Mutating a helical minibinder against dihydrofolate reductase

This site on dihydrofolate reductase from Eubacteriales poses a mixed chemical problem. Aromatic side chains lie alongside small polar loop residues and charged groups, so a binder has to cover hydrophobic surface while making up for the water it strips from polar atoms. Every gain, loss and neutral effect described here is a computational estimate, as is every structure, and nothing is measured.

Target sequence: MNAIVACDSTWGIGYCGQLQKPISADLKRFKELTLGKVIIYGRLTMSTHPGEKPLPGRHNIVLTSDPDFYVEGAIVAHSVAEVLQYVKELKRKENLTDDDFFVTGGSSVYGQFLEYTNRIYVTQHFQNYPSDCDFPNLDSNPNFKLSSVGEWQEEEGSYFRYLTYERKTIA

Starting binder, 65 residues: MSKKLKELEEEFKEVRQEFIKVNKKSREAKKRGDRKKYEEYLEKKEELYKELEKIVKEIIKEQKK

The two are predicted to dock like this:
Amino acid sequence: MNAIVACDSTWGIGYCGQLQKPISADLKRFKELTLGKVIIYGRLTMSTHPGEKPLPGRHNIVLTSDPDFYVEGAIVAHSVAEVLQYVKELKRKENLTDDDFFVTGGSSVYGQFLEYTNRIYVTQHFQNYPSDCDFPNLDSNPNFKLSSVGEWQEEEGSYFRYLTYERKTIA
Amino acid sequence: MSKKLKELEEEFKEVRQEFIKVNKKSREAKKRGDRKKYEEYLEKKEELYKELEKIVKEIIKEQKK
């Protein structure tokens, strides 16, 4: 499966419950990558969505340890194993592949799914934001390589670029 | 990618690695209540941030050639 993350210059993804500085290009890219596909995220990430609801136009899988949690418009899973079961079901039922699944946060969910993740779409912001949550440093992870480096771009005085990391293939 | 652009990207990578280390040290100092070290690391972070910004601006200029 994939992950999508926007991080600052230190792999910071923000302060819990607060959005990073939004740029319209990155929101558009997220929509283009995920429409008609599957997004996997925790309850805290859902609270950052419009209306604190599942996103329209995608299959939503919400991971939570709360056995009583329910939200209309999403599949609720209570473990990594349950998420993987729903992934298998959606692949068969909707004729999807591993490339159609995206982990979208937060920090705990990124960490739990990293071993199942083969490609990571990174928006690298130059700015350093106050943060208490990080994405794992992929430059120090021997299982991943930087496979694509986009040019630095500017939007409203902010600098950013798109990076793609891919899991190294075993021979 | 031009030779100059490759050199600038390598410089960015090196300074960013130092910036990441100093950021980690600042968080650790804050967590343990060491205010003197925390302030020292914040000053170093600001210096490295200015250096990174200068390099990114040069990269952007080089990209337009």

The binder presents two helices. On helix 1, F12 rests against target W152, while F19, I20 and N23 gather around target T10. Binder E9, R16 and R27 form salt bridges with target R161, D139 and D134, respectively. Helix 2 runs across the target's aromatic F126, W152 and Y159. Each round mutates the parent, meaning the best binder design so far.

Round 1. The I59Q variant is predicted to engage the target more strongly than the parent. On helix 2, isoleucine only packs against target W152, whereas glutamine keeps that packing and adds a hydrogen bond to it. The added bond plausibly outweighs the contact that binder K57 loses with target Y159. I59Q is carried forward.

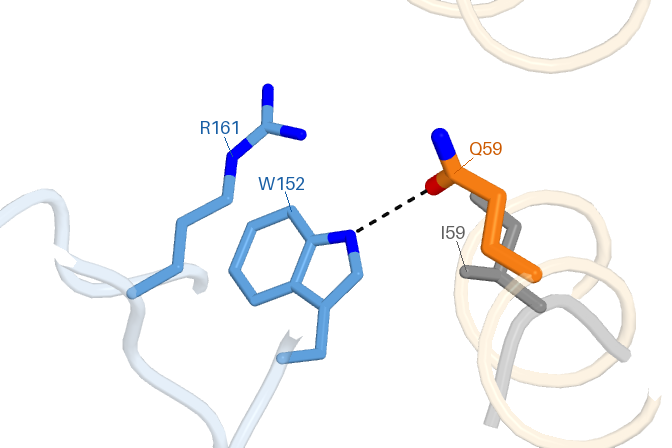
I59Q beside target W152 and R161, with the old side chain in gray, the new one in orange and target residues in blue. Here and below, any dashes link polar atoms that lie close in one sampled model; some don't hold up in repeat predictions, and the text doesn't count them.

Round 2. It seems from the models that E9Q binds about as strongly as the parent. The neutral amide on helix 1 gives up the salt bridge to target R161 and only grazes target V149. Elsewhere, binder F12 and K57 pick up target F126 and Y159, while binder I20 leaves target T10. Either the bridge is worth little or the new packing offsets its loss. The parent stays.

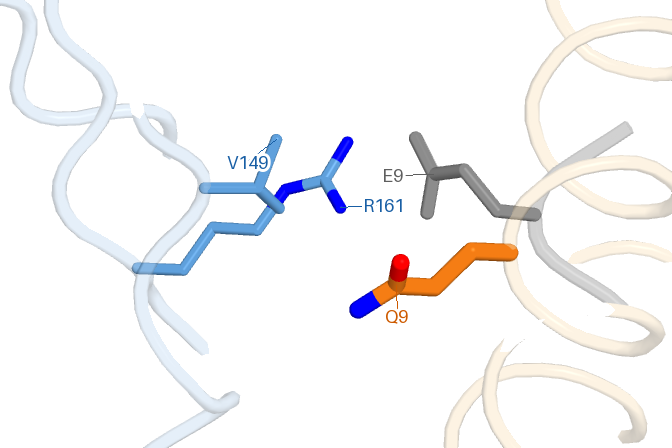
E9Q with target V149 and R161.

Round 3. Q59V is predicted to weaken binding. Valine still touches target W152, but its side chain cannot form a hydrogen bond, and a new bond from binder R27 to target S131 apparently does not compensate. This supports the idea that the amide matters at position 59. Q59 is retained.

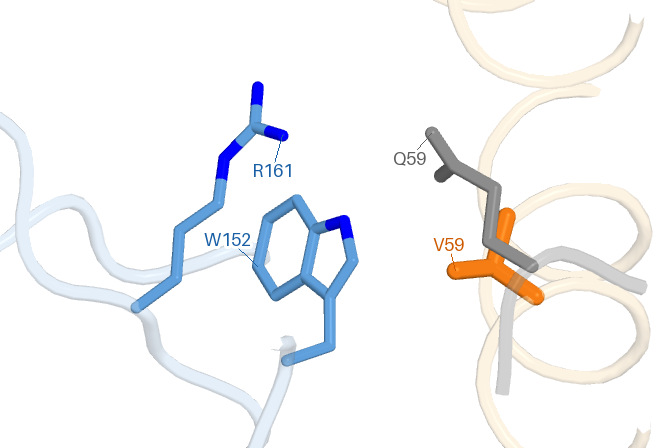
Q59V with target W152 and R161.

Round 4. The L52W+Q63N variant is computed to engage the target far less strongly than the parent. On helix 2, tryptophan keeps leucine's contact with target F126 and reaches target S9, which binder F19 vacates. The shorter asparagine still meets target E151 but loses both packing and a backbone hydrogen bond at target W152. Crowding at 52 or lost reach at 63 could be responsible, and neither mutation is kept.

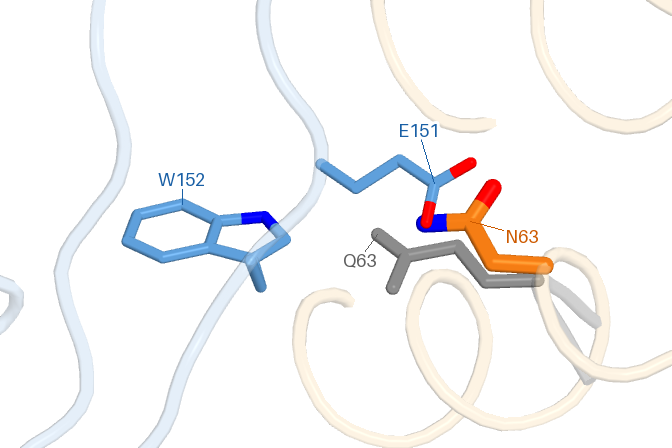
Q63N with target E151 and W152.

Round 5. F12Y+F19H appears, as modelled, to bind about as strongly as the parent. Tyrosine lies against target W152 as phenylalanine does. Histidine stays on target T10 but exchanges packing against target S9 and N128 for a hydrogen bond to S9, perhaps an even trade on these polar loops. Binder E46 replaces K45 as the hydrogen-bond partner of N128. The parent is unchanged.

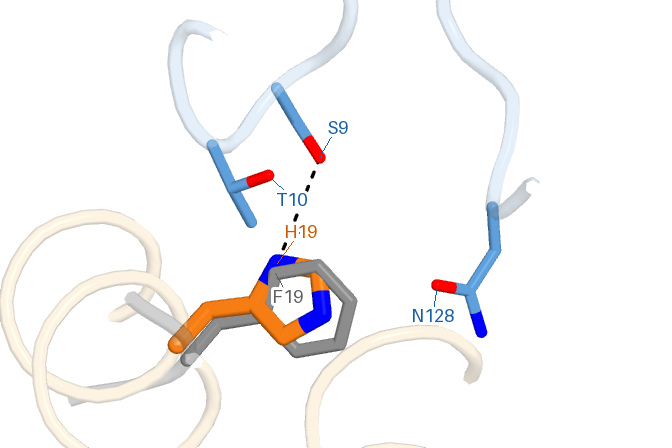
F19H with target S9, T10 and N128.

Round 6. Q59F is predicted to weaken binding. The phenyl ring packs against target W152, but the hydrogen bond disappears. Isoleucine, valine and phenylalanine all trail glutamine here, which suggests that hydrophobic contact alone does not replace the polar interaction. Q59 stays.

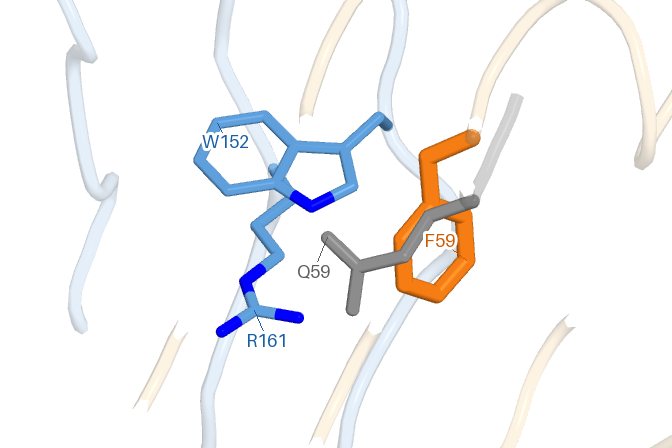
Q59F with target W152 and R161.

Round 7. The E9W+K45H variant is expected to engage the target far less strongly than the parent. In the parent, E9 pairs with target R161 and K45 donates a hydrogen bond to target N128. The variant cannot be placed reliably on the target, so there are no new contacts to explain the drop or assign it to one mutation. Both are discarded.

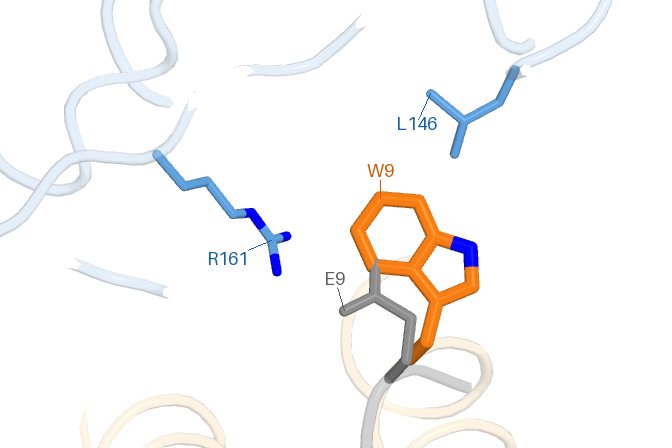
E9W with target L146 and R161.

Round 8. It seems from the calculation that K45D+E53Y binds about as strongly as the parent. Aspartate preserves the hydrogen bond to target N128 despite the reversed charge, which is reasonable because an amide can both donate and accept. Tyrosine keeps glutamate's contact with target F126 and extends to target Y159, with no evident net benefit. The pair is not adopted.

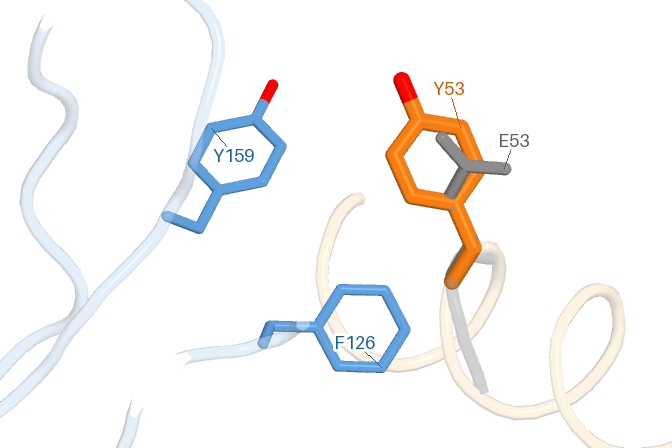
E53Y with target F126 and Y159.

Round 9. V56Y+Q59E is predicted to weaken binding greatly. Tyrosine touches the same target residues as valine, F126, W152 and Y159, while glutamate keeps the hydrogen bond to W152 but loses the packing. Binder I60 comes off target Y159 and binder F19 off target S9, although binder M1, F12 and K13 gain contacts. The large ring may shift how the helices sit, but the new charge could also contribute. The parent stands.

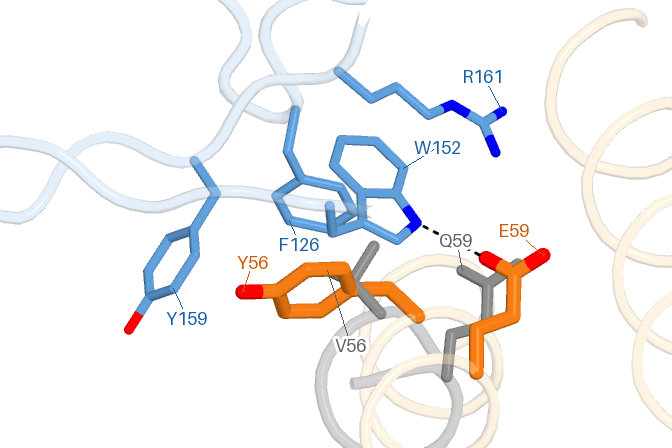
V56Y+Q59E with target F126, W152, Y159 and R161.

Round 10. The R16H+I60M variant is predicted to engage the target more strongly than the parent. Histidine on helix 1 preserves the hydrogen bond to the backbone of target S9 but gives up the salt bridge to target D139. Methionine on helix 2 covers target W152 and Y159, as isoleucine does. Its flexible chain may fit those rings better, though the contacts alone do not explain the gain. Both mutations enter the parent.

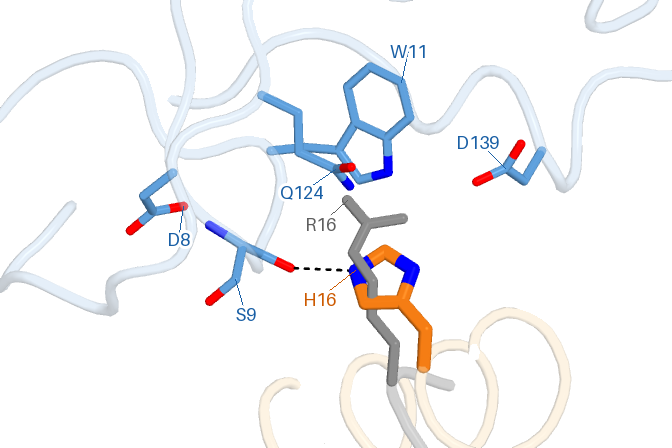
R16H with target D8, S9, W11, Q124 and D139.

Round 11. E9D+F19L appears in the models to bind far less strongly than the parent. The shorter aspartate loses target R161 and finds no stable partner, while leucine keeps target T10 but lets go of S9 and N128. Binder K45 also loses its bond to N128, and binder Q63 its packing on target W152. Since E9Q sheds the same salt bridge without a net cost, reduced loop coverage is a plausible cause, though it is not isolated. Neither mutation is kept.

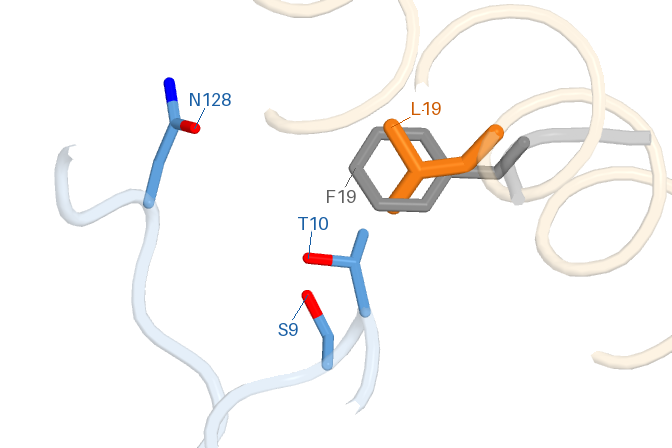
F19L with target S9, T10 and N128.

Round 12. Y49A+L52R is predicted to weaken binding sharply. Alanine removes the helix 2 ring that lies against target F126 and Q127, leaving only a glancing contact with F126. Arginine maintains packing on F126 and adds hydrogen bonds to its backbone and to target S9. Binder H16 gains packing on S9, but binder F19, I20 and Q63 lose theirs on target S9, T10 and W152, respectively. The new bonds evidently cannot make up for the rest, and the parent stays.

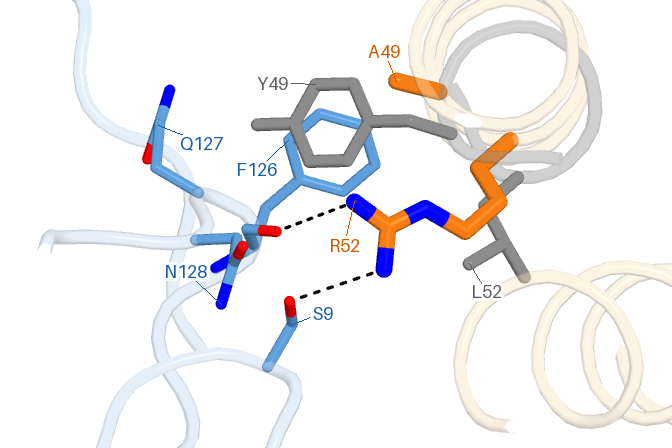
Y49A+L52R with target S9, F126, Q127 and N128.

Round 13. The L52R+E53R variant is computed to engage the target far less strongly than the parent. R52 makes the same bonds as in round 12, and R53 touches target F126 as glutamate does. Again binder H16 takes over packing on target S9 from F19 and binder I20 leaves target T10, and now binder V56 loses target Y159. Every variant with a larger residue at 52 separates F19 from S9, which suggests crowding, although each carries a second mutation. L52 and E53 remain.

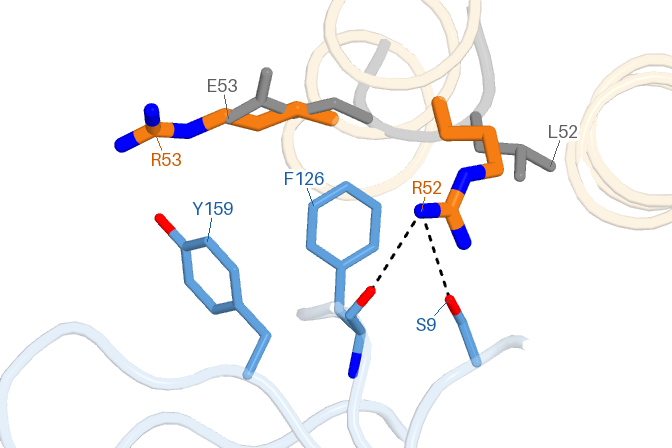
L52R+E53R with target S9, F126 and Y159.

Round 14. It seems from the models that F19Y+K45T binds less strongly than the parent. Tyrosine still covers target S9 and T10, and its contact with target N128 becomes a hydrogen bond. The short threonine loses lysine's bond to N128 and makes no lasting contact. The hydroxyl at 19 may cost more to desolvate than its bond returns, or the change at 45 may matter. The pair is dropped.

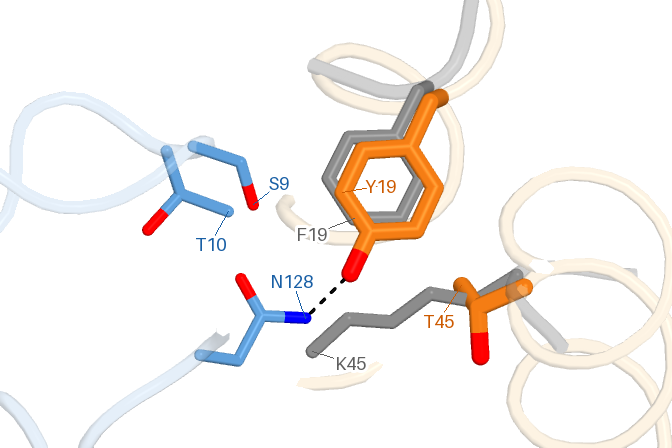
F19Y+K45T with target S9, T10 and N128.

Round 15. F19M+R27Q is predicted to weaken binding. Methionine holds target S9 but loses T10 and N128, the latter now touched by binder Y49. Glutamine forfeits arginine's salt bridge to target D134 and its bond to the backbone of target S131. Both mutations thin the contacts of helix 1, so either could account for the loss. Neither is carried forward.

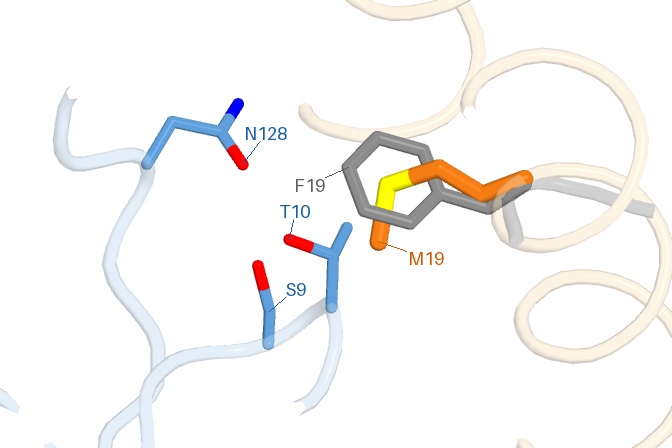
F19M with target S9, T10 and N128.

Round 16. The K13R+N23H variant is predicted to engage the target more strongly than the parent. Lysine merely brushes target L146, whereas arginine packs against it and forms a salt bridge with target D139, the carboxylate released in round 10. Farther along helix 1, histidine keeps asparagine's contact with target T10. The restored charge pair is the more visible explanation, but H23 may contribute too. Both mutations join the parent.

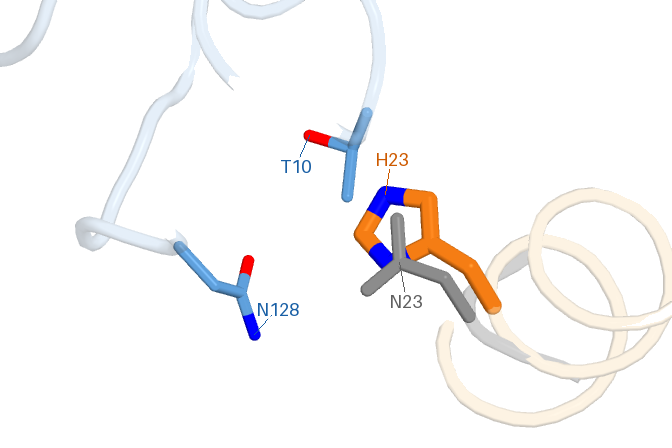
N23H with target T10 and N128.

Round 17. V56I+K57L appears, as modelled, to bind about as strongly as the parent. Isoleucine sits among target F126, W152 and Y159 just as valine does, and leucine turns lysine's marginal contact with Y159 into packing. The extra hydrophobic surface brings no clear return, so the parent is retained.

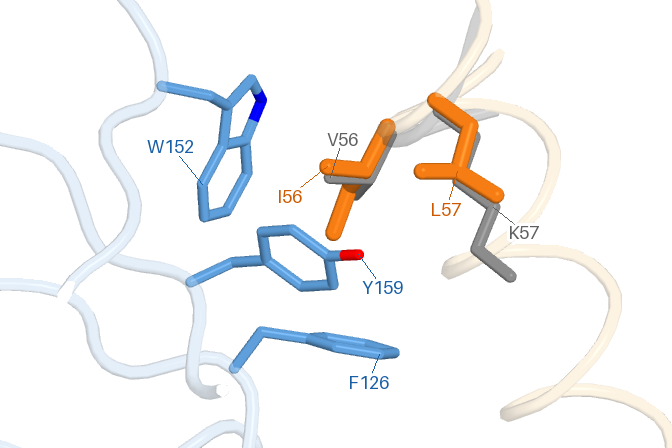
V56I+K57L with target F126, W152 and Y159.

Round 18. K54R+V56I is predicted to leave binding essentially unchanged. Neither lysine nor arginine at 54 makes a persistent contact with the target, and isoleucine again meets target F126, W152 and Y159. Together with round 17, this suggests that position 56 accepts an extra carbon without profiting from it. The parent stays.

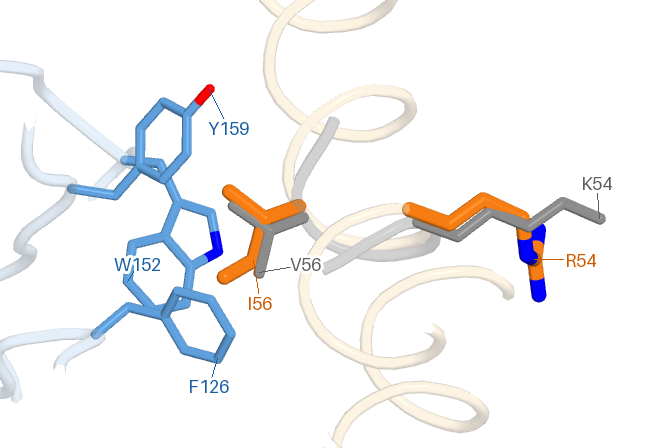
K54R+V56I with target F126, W152 and Y159.

The best design overall comes from round 16 and carries K13R+R16H+N23H+I59Q+I60M. It is predicted to bind far more strongly than the starting binder, and its interface is modelled with confidence.

Final binder: MSKKLKELEEEFREVHQEFIKVHKKSREAKKRGDRKKYEEYLEKKEELYKELEKIVKEQMKEQKK

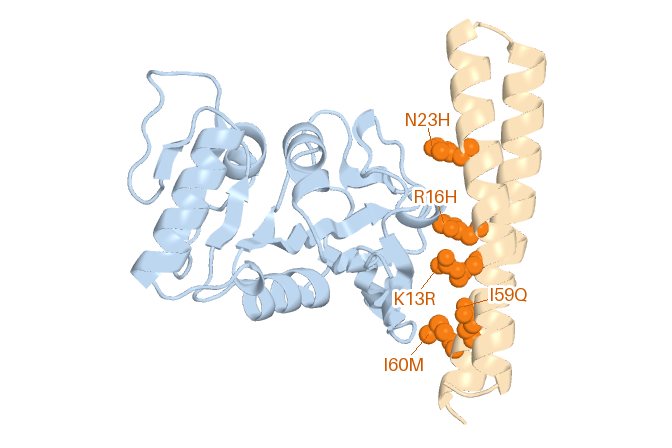
The final complex, with the target in pale blue, the binder in pale orange and the side chains that differ from the start as orange spheres.

For this target, the predictions favor a helix 2 that covers target F126, W152 and Y159 with moderately sized hydrophobic residues: leucine at 52, valine or isoleucine at 56, and methionine at 60, which arrives together with H16. Binder Y49 extends that cover over the target loop from F126 to N128. The clearest single preference is glutamine at 59, which both packs against target W152 and hydrogen-bonds to it, while binder Q63 reaches the same residue's backbone.

On helix 1, the favored design sets F12 against target W152 and a ring at 19 over target S9 and T10, with H16 bonding to the S9 backbone and I20 and H23 resting on T10. Arginines at 13 and 27 meet target D139 and D134, whereas the salt bridge from binder E9 appears dispensable when glutamine takes its place.

The predictions argue against a purely hydrophobic residue at 59. With less certainty, because the evidence comes from paired mutations, they also disfavor bulky residues at 9, 52 or 56, aliphatic replacements at 19, and shorter side chains at 27, 49 or 63. An added hydrogen bond looks most useful when the packing around it survives.